# Side-chain chemistry of a minibinder for Armadillo repeat-containing protein 7

The helical surface of Armadillo repeat-containing protein 7 posed a mixed chemical problem: nonpolar side chains lay among amides and charged groups. A binder had to cover the former without stranding the latter away from water or a hydrogen-bonding partner.

Target sequence: MWKKGSSEGSDRFEYLQTLVTEFQDTDSDEAREQVLANLANFAYDPKNMEHLRELQVPDLFLDMLTEENDNFVEFGMGGLCNLSMDPECRRVILESRGISLVTNCLSSRREETVLSAITTLMNLATPSSRSEIADPAVLQCMLRFSLSESPRLRSLAAVFLQDCCTAEQAARAERQMTQGRQTAVGIPLPEIPHPEN

Starting minibinder, 84 residues: MIIITIYGNFLPAYILKRIIEKMEKSGSDDDEEAEEILEAYKDDLKEWLKEEGDWEYIKEILKSMGGDDEYVEIVIELLERILE

Co-folded model of the target and the binder:
């Protein structure tokens, strides 16, 4: 659908408006899922970005990231991934605490949600946001993903670590993971260790 | 009447963009790491291509994302071989 791009701008805007209105008005979770999936698909085509931004669809997808319905989260995260290619949508996402919300999706049990979250974080990395993107907790997640049995997670996490942080930041995050494990050899206070082992 | 189908996923296009950038930097069209990444995403790339149906449109997307024309062509040729 989106790849054929045949509608005039005002016709497309009215259709997208109808989808957003249906999402807001319906009582059906199934209908909401269908509308979210459709909106996420429209977010793939650069021609729709201005319309979606005007309709506040970036904020709608961000609201989905805290829902209990895993489909809402996945479709919202996938939509944000698509929107993050647009510079103005990136600005909206960054201004709406999007880095924090997207980062929380790294713990999702759905690989598709995690992959979309990693990609979105990489797209959100600008000169001004890079220090927030390269947060130690995020880097620790990427280091763990880089050892994943999933080839998709492993390869995407490796790309993140190459592109979104310095080698020093990655090394620091790795040390923090190791030190956490090594501090487990310490004895709880106030006990004195017995090193005869 | 269930119509939940996710066709547009930017992940395949992003992966191709990153591969193009790596090849541009190395100046090589024989990048083993690029082939490993493409193989990891082979099924996603097949699904994306099935929905797009047009290599020229895919090239246009990659170029609009900043891909150098030469390396976009190289990556598409590599992708064609991998998907065959």
């Amino acid at each position: 659908m989106w790849k054929k791009g045949s509608s005039e701008g005002s016709d497309r805007f009215e259709y997208l408006q109808t989808l957003v209105t249906e999402f807001q008005d319906t009582d059906s979770d199934e209908a909401r899922e269908q509308v979210l999936a459709n909106l996420a698909n429209f977010a793939y085509d650069p021609k729709n970005m201005e319309h979606l931004r005007e309709l506040q669809v970036p904020d709608l997808f961000l609201d989905m990231l805290t829902e209990e319905n895993d489909n809402f989260v996945e479709f919202g995260m996938g939509g944000l991934c698509n929107l993050s290619m647009d510079p103005e949508c990136r600005r909206v996402i960054l201004e709406s605490r999007g880095i924090s919300l997207v980062t929380n999706c790294l713990s999702s049990r759905r690989e598709e949600t995690v992959l979309s979250a990693i990609t979105t974080l990489m797209n959100l990395a600008t000169p001004s946001s890079r220090s927030e993107i390269a947060d130690p907790a995020v880097l620790q997640c990427m280091l763990r993903f880089s050892l994943s049995e999933s080839p998709r997670l492993r390869s995407l996490a490796a790309v993140f670590l190459q592109d979104c942080c310095t080698a020093e930041q990655a090394a620091r995050a790795e040390r923090q993971m190791t030190q956490g494990r090594q501090t487990a050899v310490g004895i709880p206070l106030p006990e004195i260790p017995h090193p005869e082992n | 009447m269930i119509i939940i189908t996710i066709y547009g996923n930017f992940l395949p296009a992003y992966i191709l963009k990153r591969i193009i950038e790596k090849m541009e930097k190395s100046g090589s069209d024989d990048d083993e790491e690029a082939e490993e990444i493409l193989e990891a995403y082979k099924d996603d790339l097949k699904e994306w291509l099935k929905e797009e149906g047009d290599w020229e449109y895919i090239k246009e997307i990659l170029k609009s994302m900043g891909g150098d024309d030469e390396y976009v062509e190289i990556v598409i040729e590599l992708l064609e071989r991998i998907l065959e």

All structures were computed, and each effect on binding was a call based on how a model judged the interface, not a measurement. Each step modified the best design so far, and its mutations were kept only if favored. Below, mutated positions are always the binder's, and the partners they touch are the target's.

## The binder's first two helices and N-terminal loop

Step 1 combined I2P, F10A and E51L. Ile2 had grazed Gln34, Phe10 had contacted Met85 and hydrogen-bonded through its backbone to Asn82, and Glu51 had lacked a steady partner. The design was predicted to bind far better, and all three mutations were carried forward. In a shifted pose, Pro2 made no steady contact, Ala10 retained Met85, and Leu51 lay against Trp2, Lys4 and Tyr44. Added nonpolar contact at 51 and reduced bulk at 10 may both have helped.

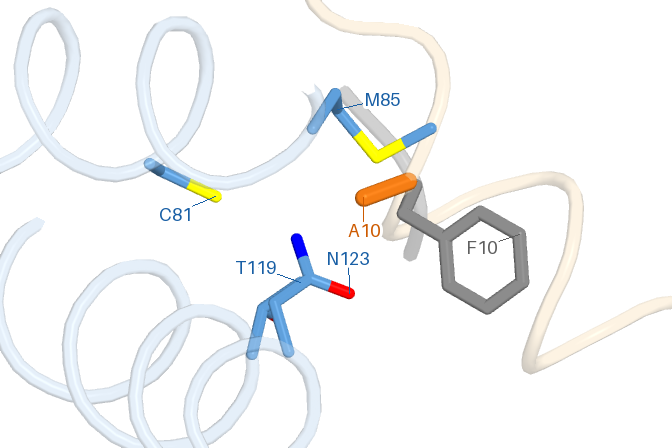
F10A near target Cys81, Met85 and Asn123 (blue), with the old side chain gray, the new one orange and the old binder superposed on the new pose. Throughout, dashed lines are the polar contacts of just the one model drawn; the text counts only contacts that most of the models share.

Step 2 introduced Y7V, N9F and Y41F. Tyr7 had touched Trp2 and made backbone hydrogen bonds to Asn41 and Asn82; Asn9 had bonded to Tyr44, and Tyr41 to the Arg152 backbone. Predicted affinity was lower. The binder shifted, placing Val7 against Gly78, Phe9 against Tyr44 and Phe41 against Arg152. Lost loop hydrogen bonds were a plausible cost.

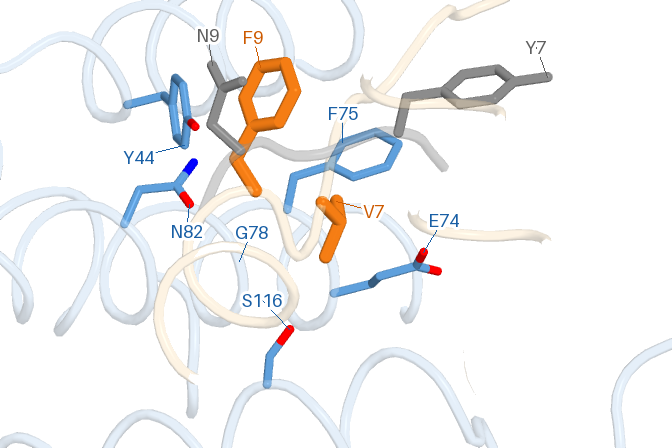
Y7V and N9F near target Tyr44, Gly78 and Asn82, with the binders superposed.

Step 3 made I4G, I6V and G8K. Ile4 had contacted Phe75; Ile6 had covered Ala37, Ala40, Phe75 and Gly78; Gly8 had brushed Tyr44 and Asn82. The calculation disfavored the set. Val6 kept its partners and Lys8 paired with Glu112, but Gly4 made only faint contact, possibly loosening the loop.

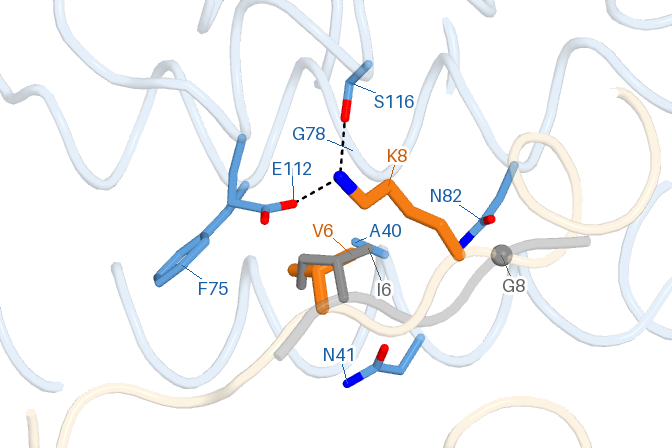
I6V and G8K near target Ala40, Phe75 and Glu112.

Step 4 comprised A10V, E36A and Y41L, replacing residues that had met Met85, Arg154 and Arg152, respectively. The design was predicted to bind far worse. No reliable pose emerged, so contacts could not explain the result.

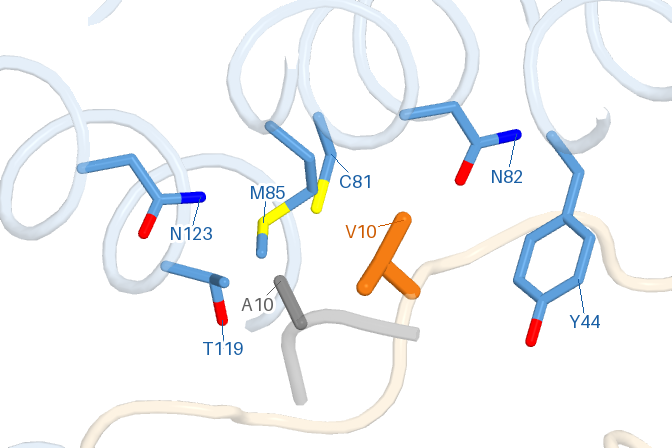
A10V near target Cys81, Asn82 and Met85.

In step 5, I4A, Y7F and R18K altered the Phe75 contact, the tyrosine bridging Asn41 and Asn82, and an arginine that had engaged Ala158, Val159 and Gln162. Predicted affinity was lower. Ala4 still reached Phe75 and Lys18 formed a salt bridge with Asp163, but Phe7 held only Asn41, suggesting a less secure loop.

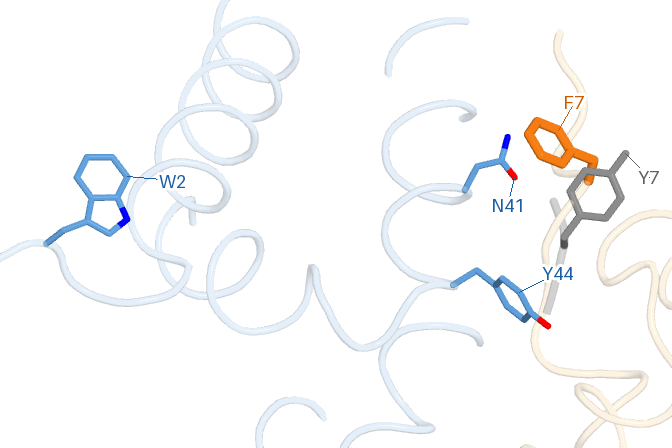
Y7F near target Trp2, Asn41 and Tyr44.

Step 6 combined N9Q, I37R and A40D. Asn9 had bonded to Tyr44, Ile37 had rested on Ser155, and binder Ala40 on Pro151. The calculation strongly disfavored the combination. The binder could not be placed with confidence, leaving the cause unresolved.

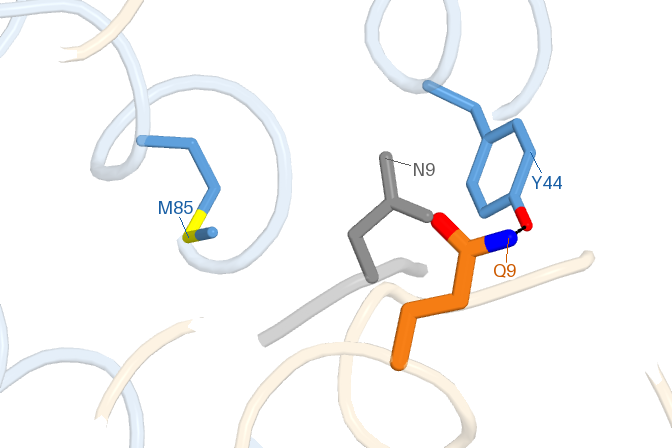
N9Q near target Tyr44 and Met85.

## Around target Tyr44 and Asn82

Step 7 introduced K17A, L51M and E52N. Lys17 had paired with Asp163, Leu51 had covered Trp2, Lys4 and Tyr44, and Glu52 had engaged Lys4 and Tyr44. Predicted affinity was far lower. Ala17 had no steady partner, Met51 only skimmed Tyr44, and Asn52 kept just the hydrogen bond to it. Losing salt bridges and nonpolar packing together probably contributed.

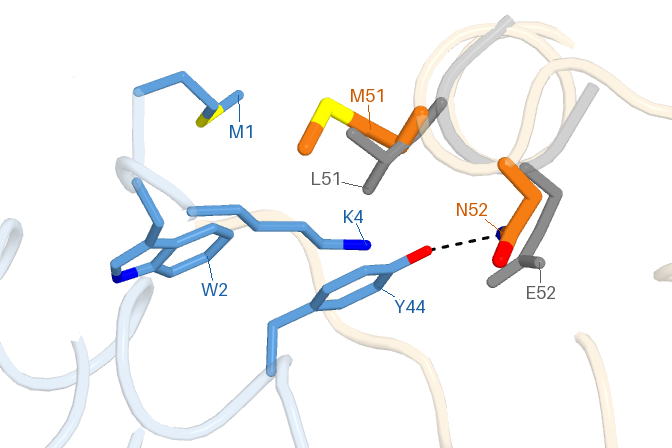
L51M and E52N near target Trp2, Lys4 and Tyr44.

Step 8 made I6V, Y7F and E21N. Ile6 had occupied the Phe75 patch, Tyr7 had bridged Asn41 and Asn82, and Glu21 had bonded to Gln162. The design was predicted to bind far worse. The pose moved: Val6 retained only Gly78, Phe7 grazed Asn82, and Asn21 was disengaged. The loop appeared to have slipped from its seat.

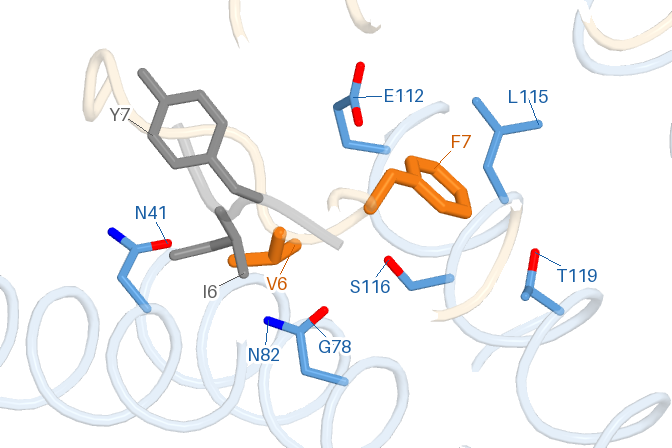
I6V and Y7F near target Asn41, Gly78 and Asn82.

In step 9, I4L, N9S and L11W replaced residues touching Phe75, Tyr44 and Leu156, respectively. The calculation strongly disfavored them. Trp11 reached Leu115, Thr119 and Arg152 in an altered pose, while Leu4 and Ser9 made only marginal contacts. The large indole may have displaced the binder at the loop's expense.

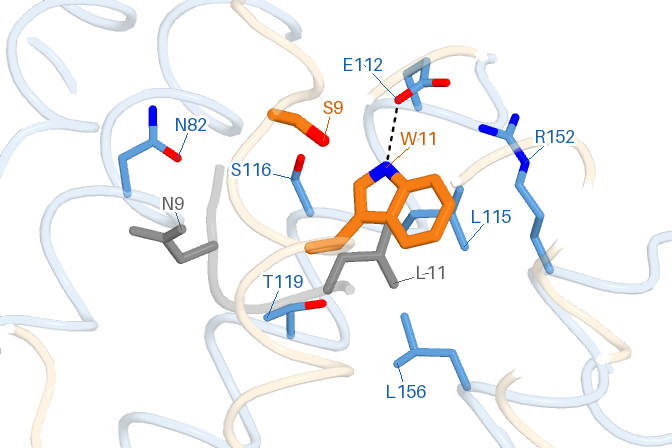
L11W and N9S near target Asn82, Leu115 and Arg152.

Step 10 comprised K17Y, A40T and L51M. Lys17 had paired with Asp163, binder Ala40 had met Pro151, and Leu51 had spanned Trp2, Lys4 and Tyr44. Predicted affinity was lower. Thr40 added contact with Arg152, but Tyr17 found no steady partner and Met51 kept only Tyr44. As in step 7, losses at 17 and 51 were plausible but inseparable causes.

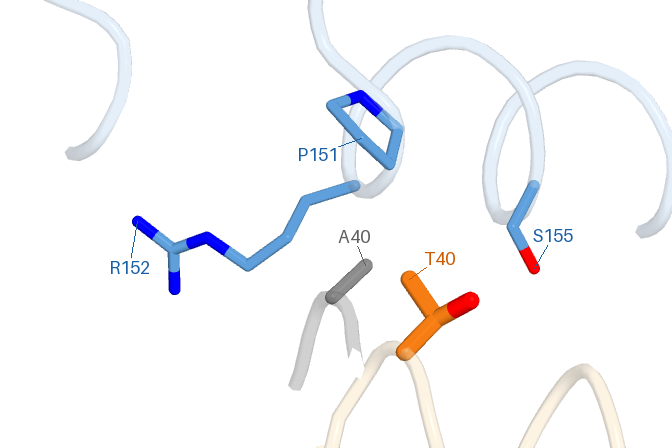
Binder A40T near target Pro151, Arg152 and Ser155.

## The loop and the surface around target Phe75

Step 11 combined I4F, I15V and R18M. Ile4 had touched Phe75, Ile15 had brushed Ser155 and Leu156, and Arg18 had bonded to Gln162 while lying on Ala158 and Val159. The design was predicted to bind worse. Phe4 covered Gln34, Ala37 and Phe75, Val15 lost contact, and Met18 kept only Val159. Broader loop packing perhaps failed to offset the polar contact that methionine could not supply.

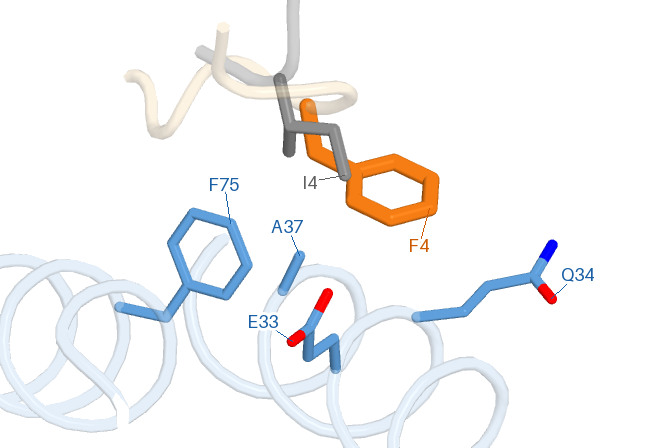
I4F near target Gln34, Ala37 and Phe75.

Step 12 introduced G8W, E36D and E52Q. Gly8 had scarcely met Tyr44 and Asn82, whereas Glu36 and Glu52 had formed salt bridges with Arg154 and Lys4. Predicted affinity was far lower. The binder moved, with Trp8 against Glu112 and Leu115, Asp36 unpaired and Gln52 on Tyr44. Added loop bulk, or shortening one acid and neutralizing the other, could have been responsible.

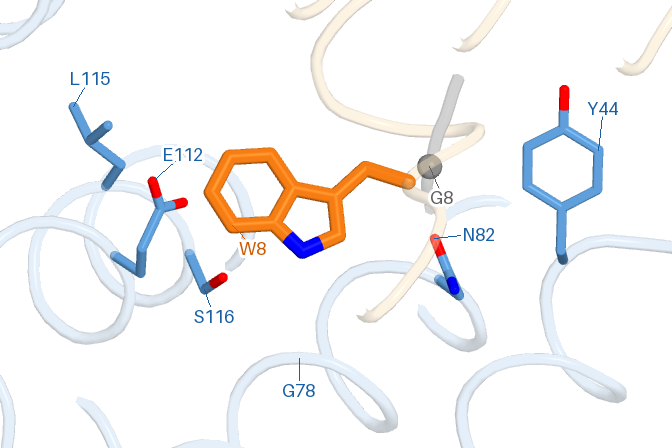
G8W near target Asn82, Glu112 and Leu115.

In step 13, I4M, G8L and N9V changed the isoleucine on Phe75, the lightly engaged glycine and the asparagine bonded to Tyr44. The calculation disfavored the set. Met4 lay on Gln34 and Ala37, Leu8 on Gly78 and Cys81, and Val9 on Tyr44 and Asn82. This packing apparently did not repay the losses, which included binder Tyr14's hydrogen bond to target Asn123.

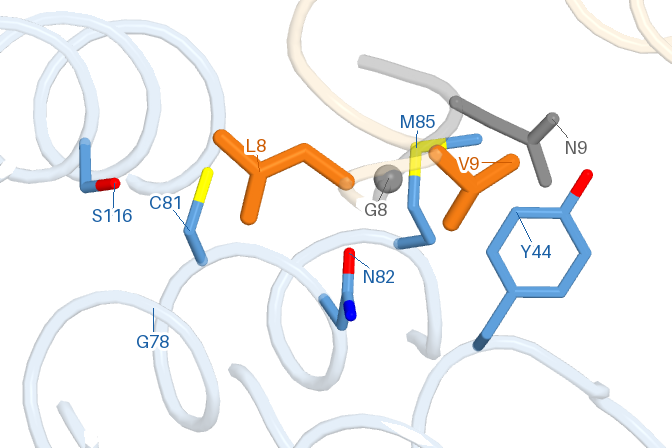
N9V and G8L near target Tyr44, Gly78 and Cys81.

Step 14 made T5N, I6Q and E36Q. The Thr5 backbone had bonded to Asn41, Ile6 had filled the Phe75 patch, and Glu36 had paired with Arg154. The design was predicted to bind far worse. Asn5 preserved the backbone bond in a shifted pose, but neither glutamine held a contact. An amide was probably a poor match for the nonpolar patch, although the lost salt bridge may also have mattered.

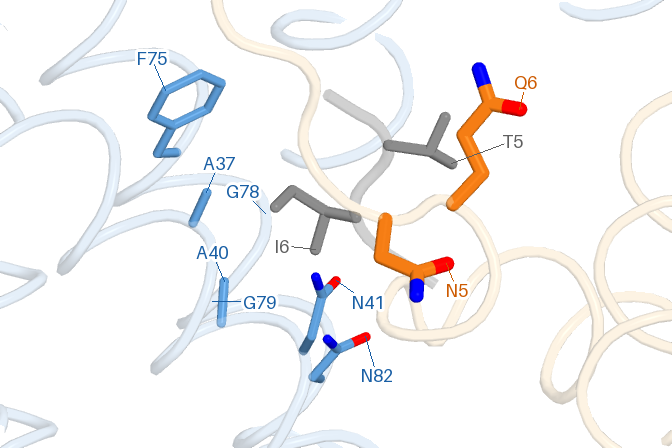
I6Q and T5N near target Ala37, Asn41 and Phe75.

## The Met85 and Arg152 regions of the target

Step 15 comprised Y7F, A10G and Y41F. Tyr7 had engaged Trp2, Asn41 and Asn82, Ala10 had touched Met85, and Tyr41 had bonded to Arg152. Predicted affinity was lower. The pose changed: Phe7 kept Asn41, Gly10 traded Met85 for a backbone bond to Asn82, and Phe41 rested on Arg152. Reduced loop anchoring and a flexible glycine in the helix were possible causes.

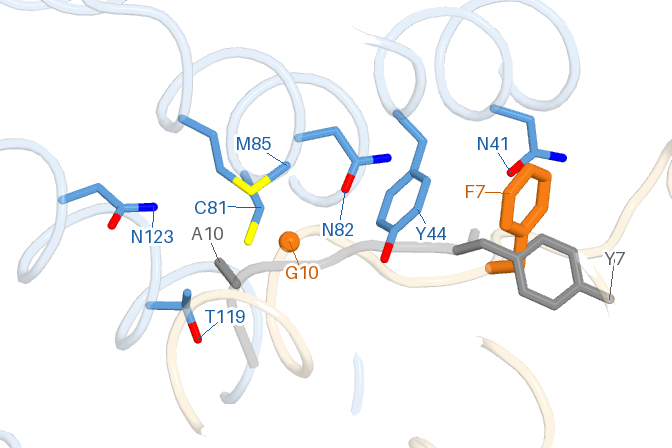
Y7F and A10G near target Asn41, Asn82 and Met85.

Step 16 combined I6V, A40D and Y41F. Ile6 had occupied the Phe75 patch, binder Ala40 had touched Pro151, and Tyr41 had bonded to the Arg152 backbone. The calculation strongly favored the set, which became the best design so far. Val6 kept the same partners, Asp40 added a hydrogen bond to Ser155, and Phe41 spread across Arg152, Ser155 and Leu156. Each mutation had appeared in a disfavored set, suggesting that context mattered, perhaps through cooperation between positions 40 and 41.

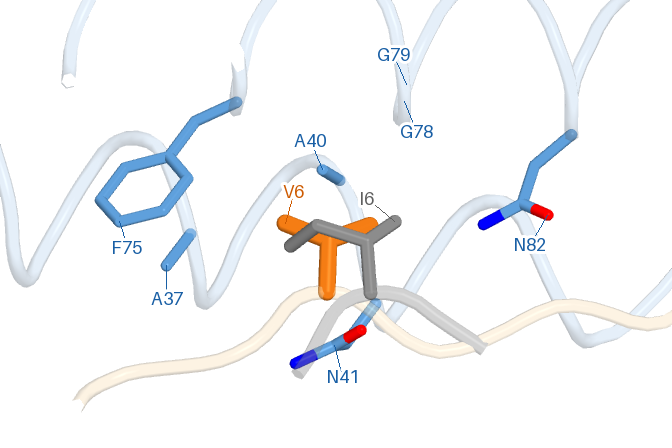
I6V near target Ala37, Ala40, Phe75 and Gly78.

Step 17 introduced Y7V, A13M and S64R. Tyr7 had by now packed against Asn41 and Tyr44, Ala13 had grazed Met85, and Ser64 had lacked a partner. The design was predicted to bind worse. Met13 reached Met85 and Arg64 stayed unengaged. Val7 kept the backbone bonds to Asn41 and Asn82 but lost the packing, suggesting that the ring itself contributed.

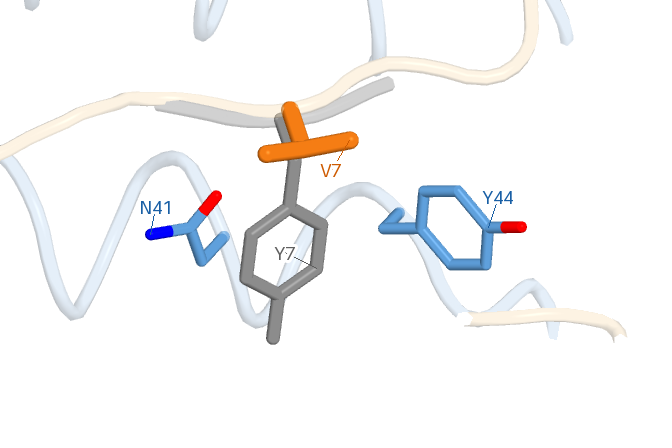
Y7V near target Asn41 and Tyr44.

Step 18 made L11F, D40N and F41Y. Leu11 had contacted Leu156, while Asp40 and Phe41 had together covered Pro151, Arg152, Ser155 and Leu156. Predicted affinity was far lower. Phe11 retained Leu156, but Asn40 disengaged and Tyr41 moved to Val159. Disruption of this pair was a likely cause, though extra bulk at 11 could not be excluded.

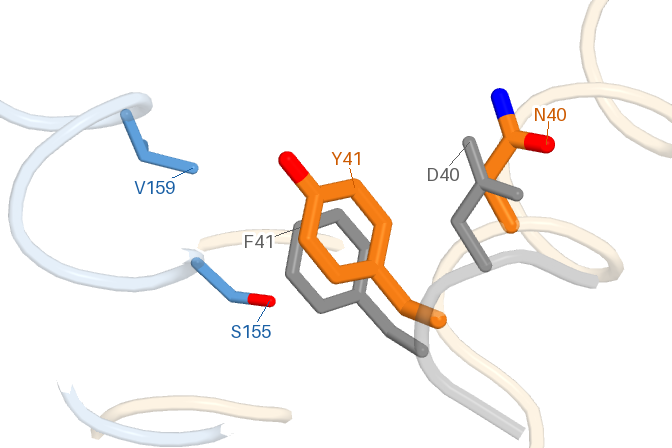
F41Y and D40N near target Ser155 and Val159, with the binders superposed.

## The whole interface

The best design overall came from step 16 and carried I2P, I6V, F10A, A40D, Y41F and E51L. Its interface was confidently modelled, and it was predicted to bind far better than the start.

Final sequence: MPIITVYGNALPAYILKRIIEKMEKSGSDDDEEAEEILEDFKDDLKEWLKLEGDWEYIKEILKSMGGDDEYVEIVIELLERILE

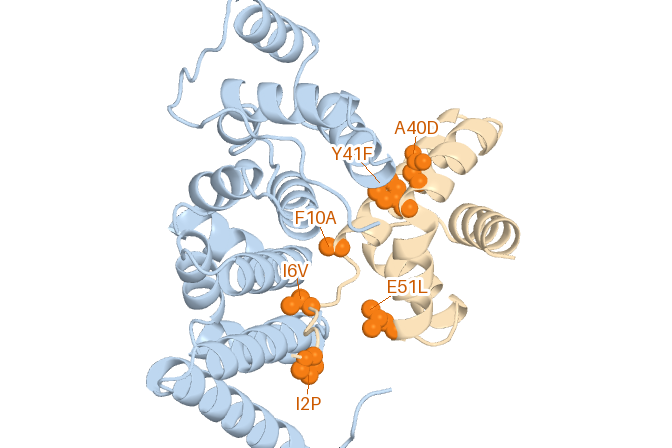
The final complex, with the target pale blue, the binder pale orange and side chains differing from the start as orange spheres.

Because mutations always came in groups, preferences at single positions remain inferences. In the binder's loop, the predictions favored branched nonpolar residues, Ile4 and Val6, against target Phe75, and backbone hydrogen bonds from positions 5 and 7 to target Asn41, with Tyr7 also reaching target Asn82. In the first helix, they favored a small Ala10 against target Cys81 and Met85, Leu11 on target Leu156, and Arg18 beside target Gln162 and Asp163. In the second, they favored acidic Asp40 with aromatic Phe41 around target Ser155, and nonpolar Leu51 with polar Glu52 at target Tyr44.

The predictions disfavored sets that replaced binder Tyr7 or Asn9, enlarged Gly8 or Leu11, put a polar amide at position 6, or removed salt bridges from positions 36 and 52. New contacts from larger side chains often came with lower predicted affinity when the loop's existing contacts were disturbed.